Designing a minibinder against chorismate mutase

A glutamate projects from a helix of the target, a chorismate mutase from Spirochaetaceae, into a cluster of binder side chains. Around it lie other acidic residues, a phenylalanine and a loop with exposed glycine backbone.

Target sequence: MVTAVRGATTVEFDTESDTIDRVLELVDNLFESNKLEEFNIISIIFSVTDDLVAINPAAALRAKGGYGDYPLFCTQEPKSIGALKQAIRVLITWNGDGTKGIPCYLHNAKVLRPDLV

Starting minibinder, 66 residues: SLDGEIEALQAMPNPPESWAKLQQLADALAAAGEKKDADYVERKLRRYKVRVKKEAEARGEPPPPQ

Every structure and outcome here reflects a computational prediction of the interface, and none is a laboratory measurement.

That glutamate is the target's E32, and the starting binder meets it with R47, V50 and R51 of its third helix. From the same helix, K36 pairs with target D69, R43 and R46 reach the target loop at G65 to Y67, and K54 hydrogen-bonds to target N29. Each candidate is made from the incumbent, the best design so far, and compared with it.

What happens with K36R+D39L+R43E?

Result: Computed binding goes down. In the incumbent, K36 forms a salt bridge with target D69, D39 grazes the target's glycines, and R43 hydrogen-bonds to the backbone of target G66 while resting on G66 and Y67. The candidate cannot be placed reliably, so its contacts are unknown. Glutamate may be unwelcome near an acidic surface, but no single mutation can be blamed.

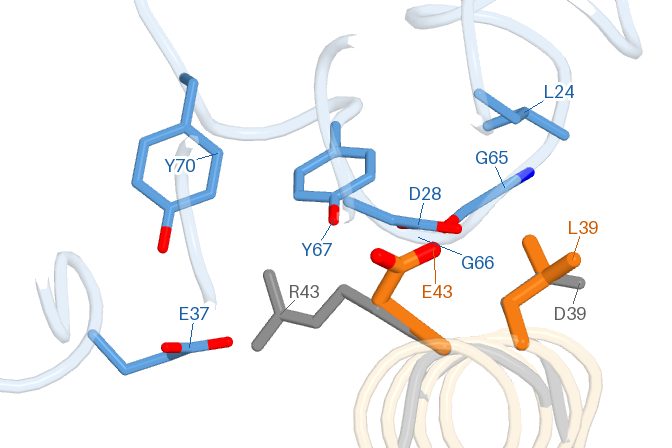
R43E and D39L laid onto the earlier pose near target E37, G65, G66 and Y67, with old side chains gray, new ones orange and target residues blue. Dashes in these pictures mark polar contacts in a single prediction; some don't hold up in repeat predictions, and the text doesn't count them.

How does R43F+R46Y+V50L compare?

Result: It is inferior by the score. The original R46 forms a salt bridge with target D28 and a hydrogen bond to the G65 backbone, R43 bonds to the neighboring G66, and V50 sits against target N29 and E32. No dependable pose emerges for the replacements. Trading flexible, charged hydrogen-bond donors for rings is a plausible cost, though the larger leucine could also matter.

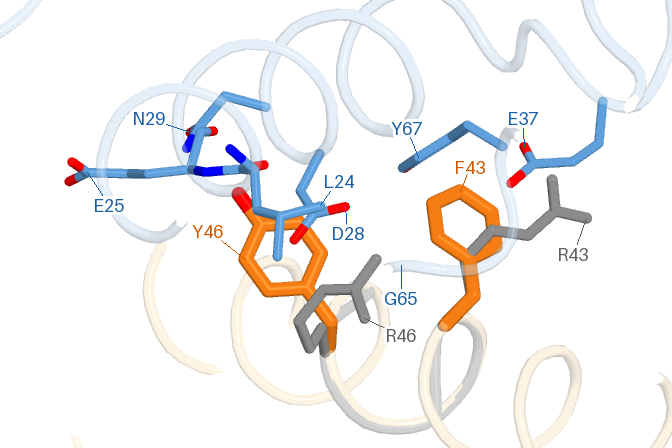
R43F and R46Y laid onto the earlier pose, with target L24, D28, G65 and Y67.

What does K54R do on its own?

Result: Computed binding holds about level, and K54 stays. The lysine hydrogen-bonds to target N29. Arginine keeps that partner, adds a bond to its backbone, and both touches and hydrogen-bonds to target S33. Its broader charged tip offers more donors, yet the added contacts bring no clear predicted benefit.

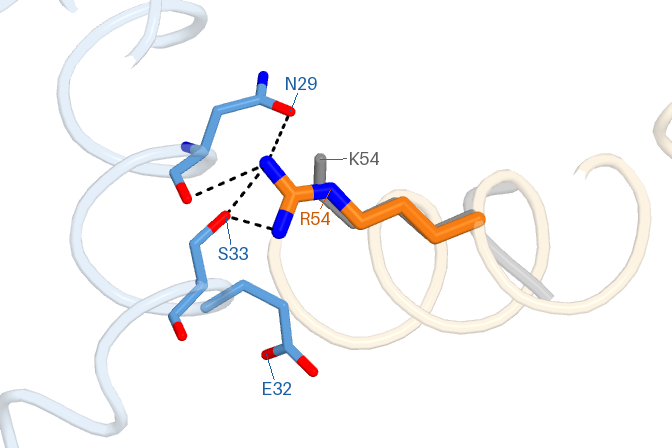
K54R beside target N29, E32 and S33.

How does R43Y+R46K+R47N fare?

Result: The candidate is inferior by the score. Besides changing both arginines that bond to the target loop, it removes R47, which forms salt bridges with target E32 and E37 and hydrogen-bonds to the backbone of D28 and F31. Asparagine is shorter and uncharged, so it probably cannot span these partners. With the new pose uncertain and the mutations combined, the cause remains open.

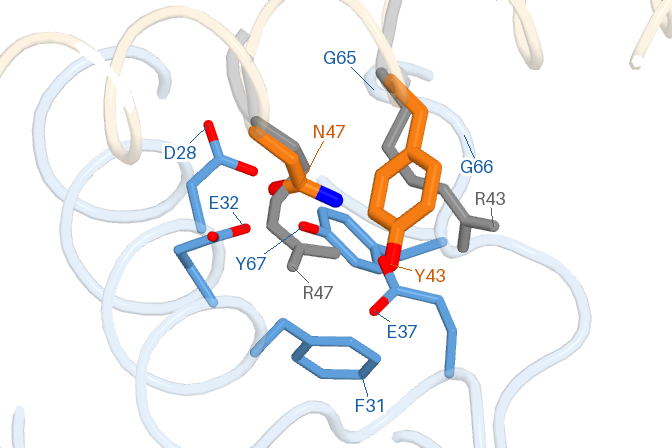
R43Y and R47N overlaid on the earlier pose near target D28, F31, E32, E37 and Y67.

What follows from R43H+R46K+R51K?

Result: Computed binding falls. The incumbent's arginines engage the target's glycine backbone, D28 and, in the case of R51, E32. The candidate has no trustworthy placement. Lysine preserves charge but lacks arginine's flat array of donors, and histidine is shorter and mostly neutral, so geometry may matter alongside charge.

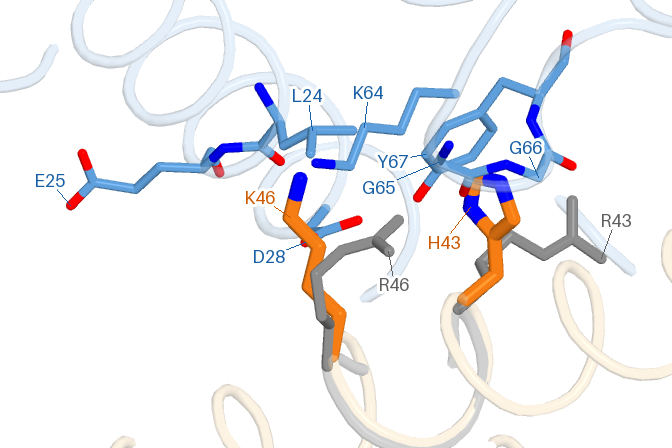
R43H and R46K laid onto the earlier pose beside target D28, G65, G66 and Y67.

Where does R43E+R46I+R47Y stand?

Result: By the score it is inferior, and the starting design remains the incumbent. Arginines that bond to the target backbone and pair with target D28, E32 and E37 give way to an acid and two uncharged residues. The prediction settles on no reliable pose. A poorer charge match is a reasonable inference for the set as a whole.

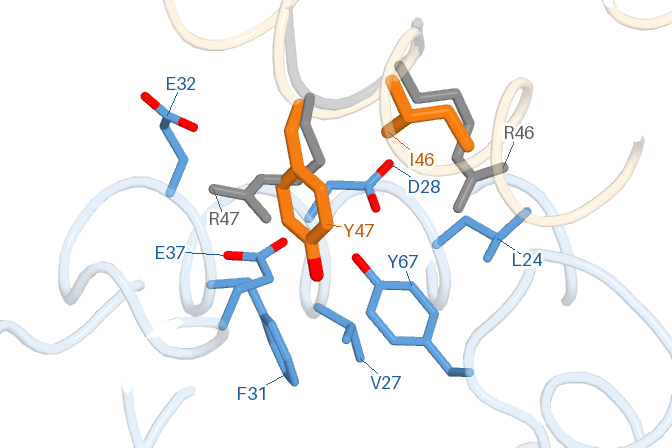
R47Y and R46I overlaid on the earlier pose among target L24, D28, F31, E32 and E37.

What is the effect of R51L?

Result: There is little change in computed binding, and the mutation is not kept. R51 lies against target E32 and forms a salt bridge with it, whereas leucine finds no lasting partner. The binder shifts, bringing its D39 onto target G66 and its Y40 onto target E37, while its R43, R46 and R47 each lose some packing. These gains and losses may offset one another.

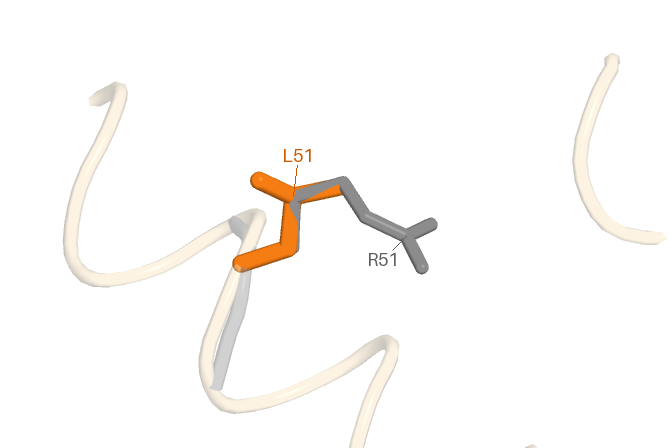
R51L, with the old binder laid onto the new pose and no target residue near enough to draw.

How does R46W turn out?

Result: It roughly ties with the incumbent, so R46 stays. Tryptophan gives up arginine's bonds to target D28 and G65, retains contact with L24, and lies against target S17, I20, D21 and K64. The binder adopts a different pose. The similar score may therefore describe another way of docking, rather than tolerance for tryptophan in the original arrangement.

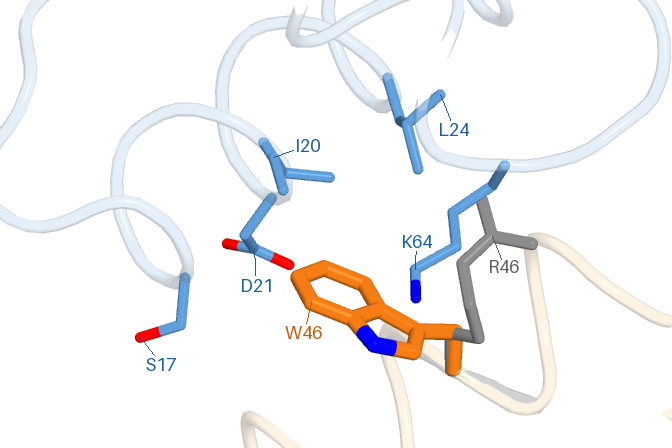
R46W with the old binder laid onto the new pose, near target S17, I20, D21, L24 and K64.

What happens with R43Q?

Result: Computed binding goes up sharply, and this candidate becomes the incumbent. Glutamine's amide preserves the hydrogen bond to the backbone of target G66, and the side chain still rests on Y67, although packing against G66 is lost. A shorter, neutral donor may fit more easily while the binder has another arginine one turn away at 47. The contacts alone do not explain so large a gain.

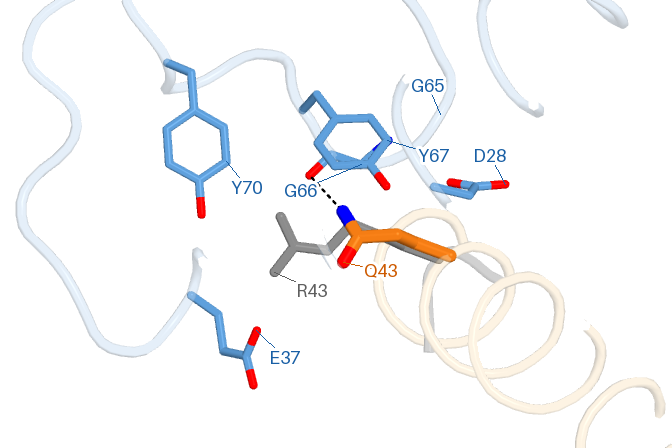
R43Q beside target G65, G66, Y67 and Y70.

With Q43 in place, how does R51V fare?

Result: It is inferior by the score and is dropped. Valine still touches target E32 but cannot form arginine's salt bridge. It also removes a positive charge close to target K35, apparently without enough benefit to compensate. The bridge may be useful in this incumbent, though leucine's earlier tie argues against a general requirement.

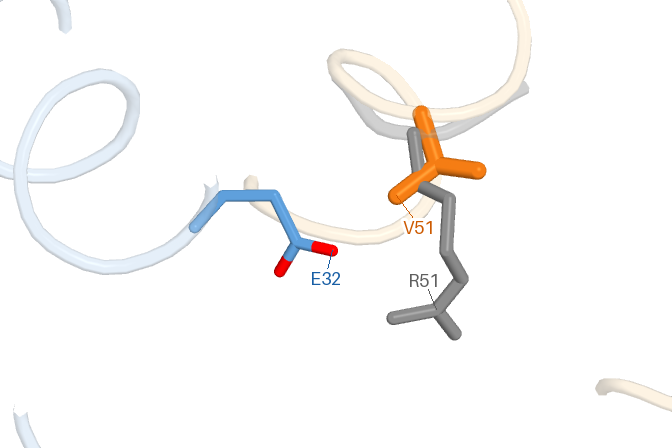
R51V next to target E32.

What does K44R do?

Result: Computed binding is essentially unchanged, and the incumbent stands. K44, on the binder's third helix, only brushes target E37, and arginine makes no consistent contact with the target. An exchange that preserves charge at the edge of the interface seems to matter little here.

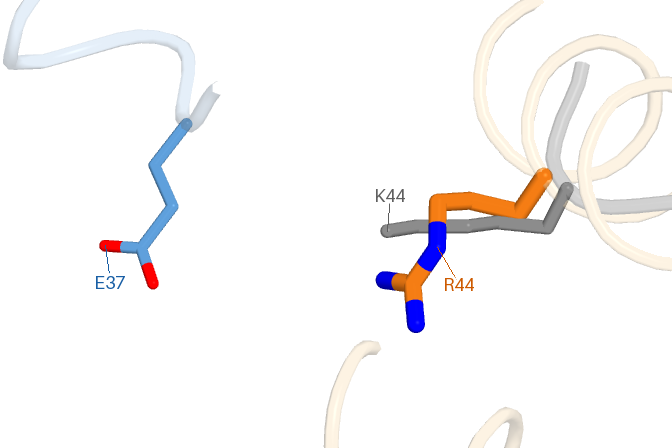
K44R with target E37.

How does R47A compare?

Result: Computed binding goes down steeply. In the incumbent, R47 lies across target D28, F31 and E32 and forms salt bridges with E32 and E37. Alanine leaves only a methyl group, and the binder can no longer be positioned with confidence. Because bulk and charge disappear together, this candidate cannot show which matters more.

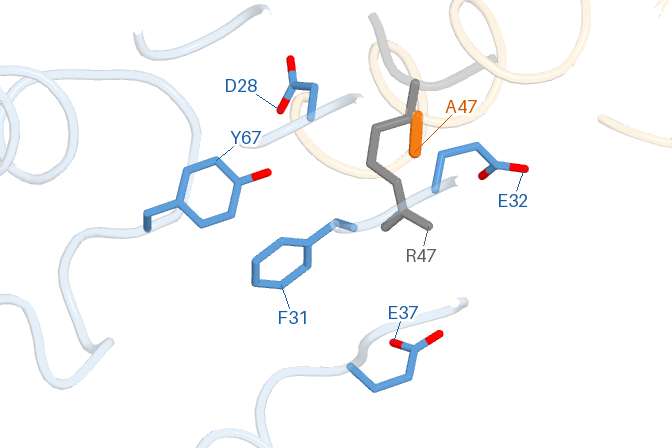
R47A among target D28, F31, E32, E37 and Y67.

And what about R47I?

Result: This candidate is superior by the score and takes over as the incumbent. Isoleucine retains the packing against target D28, F31 and E32 without any salt bridge. Set beside alanine, it suggests that the position needs enough nonpolar bulk to cover the patch around F31, which arginine's long stem may also have supplied.

Other contacts adjust as well. The binder's K54 gains a salt bridge to target E32 as R51 loses its own, and R46 gains packing against target G65. Q43 now rests on target G66 but no longer hydrogen-bonds to its backbone.

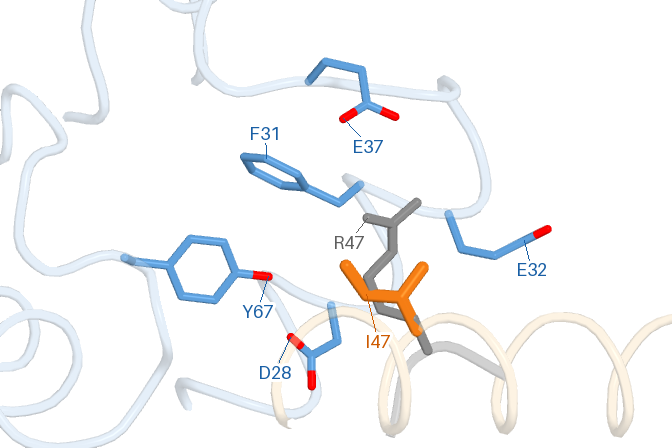
R47I among target D28, F31, E32, E37 and Y67.

What comes of G4A+Q43R+K44R?

Result: Computed binding goes up, and all three mutations carry forward. Where Q43 only leaned on target G66 and Y67, arginine forms a salt bridge with E37, hydrogen-bonds to the G66 backbone and to Y70, and lies against both tyrosines. The binder's K44 had by now formed a salt bridge with target E37, which R44 merely touches. Position 4, in the binder's first helix, has no persistent target contact before or after. The contacts point toward R43, but this candidate alone cannot assign credit.

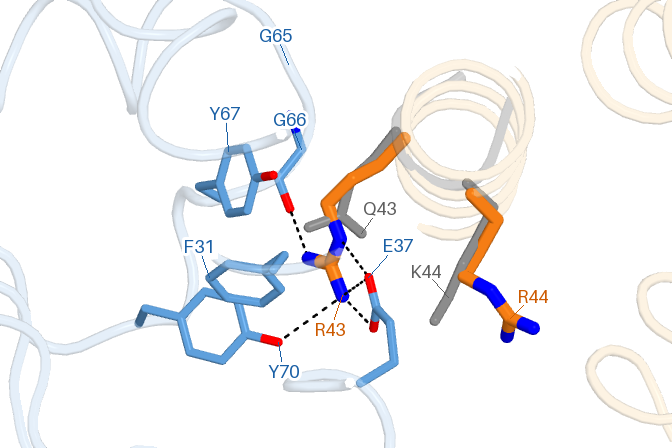
Q43R and K44R near target E37, G66, Y67 and Y70.

What does R43Q do in this incumbent?

Result: It is far inferior by the score, so R43 stays. Glutamine rests against target G66 and Y67 but loses the salt bridge to E37 and the hydrogen bonds to G66 and Y70. The binder's R44 also loses touch with E37.

This isolates the value of R43 in the present design, although the same mutation was a large gain earlier. One plausible reading is that R47 originally claimed target E37, and that isoleucine at 47 leaves this partner available to R43.

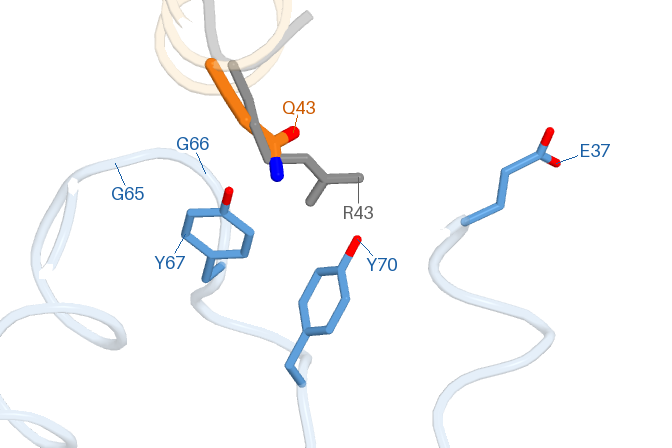
R43Q with target E37, G65, G66, Y67 and Y70.

How does M12L fare?

Result: The score barely moves, and M12 is retained. This position is in a binder loop, where neither methionine nor leucine keeps contact with the target. Exchanging similar nonpolar residues there probably leaves the interface undisturbed.

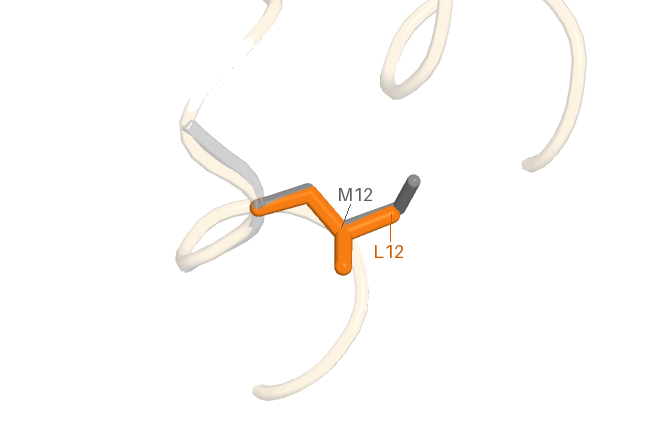
M12L in the binder, with no target residue close enough to draw.

What is the effect of R51E?

Result: Computed binding stays about the same, and the incumbent is unchanged. By this stage R51 touches target E32 without a salt bridge. Glutamate keeps the contact while placing its negative charge close to that of E32. The expected repulsion has no clear cost, perhaps because the binder's K54 now supplies the partner for E32.

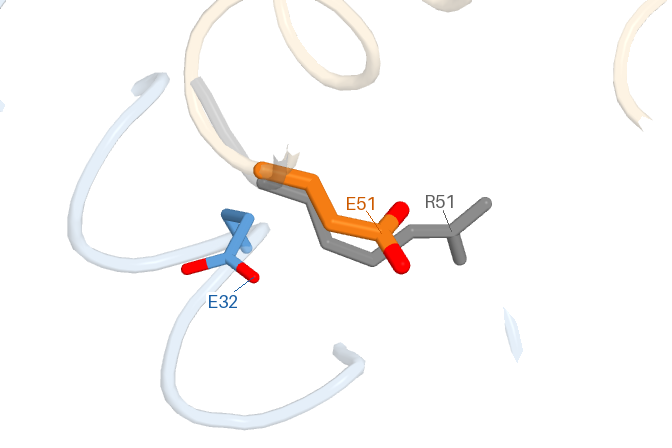
R51E next to target E32.

The best design overall is the one produced by G4A+Q43R+K44R. It differs from the start by G4A+K44R+R47I, since position 43 has returned to arginine. It is far superior to the start by the score, and its interface is predicted with confidence.

Final sequence: SLDAEIEALQAMPNPPESWAKLQQLADALAAAGEKKDADYVERRLRIYKVRVKKEAEARGEPPPPQ

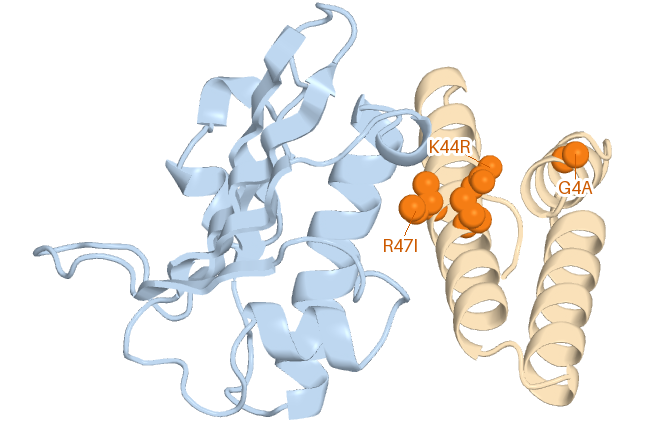
The whole final complex, with the target pale blue, the binder pale orange and side chains that differ from the start as orange spheres.

The predictions favor a binder helix that covers the patch around target F31 with a nonpolar side chain and surrounds it with positively charged hydrogen-bond donors. Binder positions 47 and 43 are best chosen together. Isoleucine at 47 covers target D28, F31 and E32, and goes with arginine at 43, which reaches target E37, G66, Y67 and Y70. When 47 is arginine, glutamine is favored at 43.

In the favored pose, binder R46 links target D28 with the G65 backbone, K36 pairs with target D69, and V50 rests on target N29 and E32, although K36 and V50 are never varied alone. Lysine at 54 serves target N29, S33 and E32, and arginine there scores similarly in the starting design. Position 51 is more permissive, depending on its neighbors, and neither A4 nor R44 shows a benefit of its own.

The predictions argue against shrinking 47 to alanine, replacing R43 with glutamine once it bridges to target E37, and putting valine at 51 while that position bridges to target E32. They also disfavor every candidate that replaces several interface arginines at once.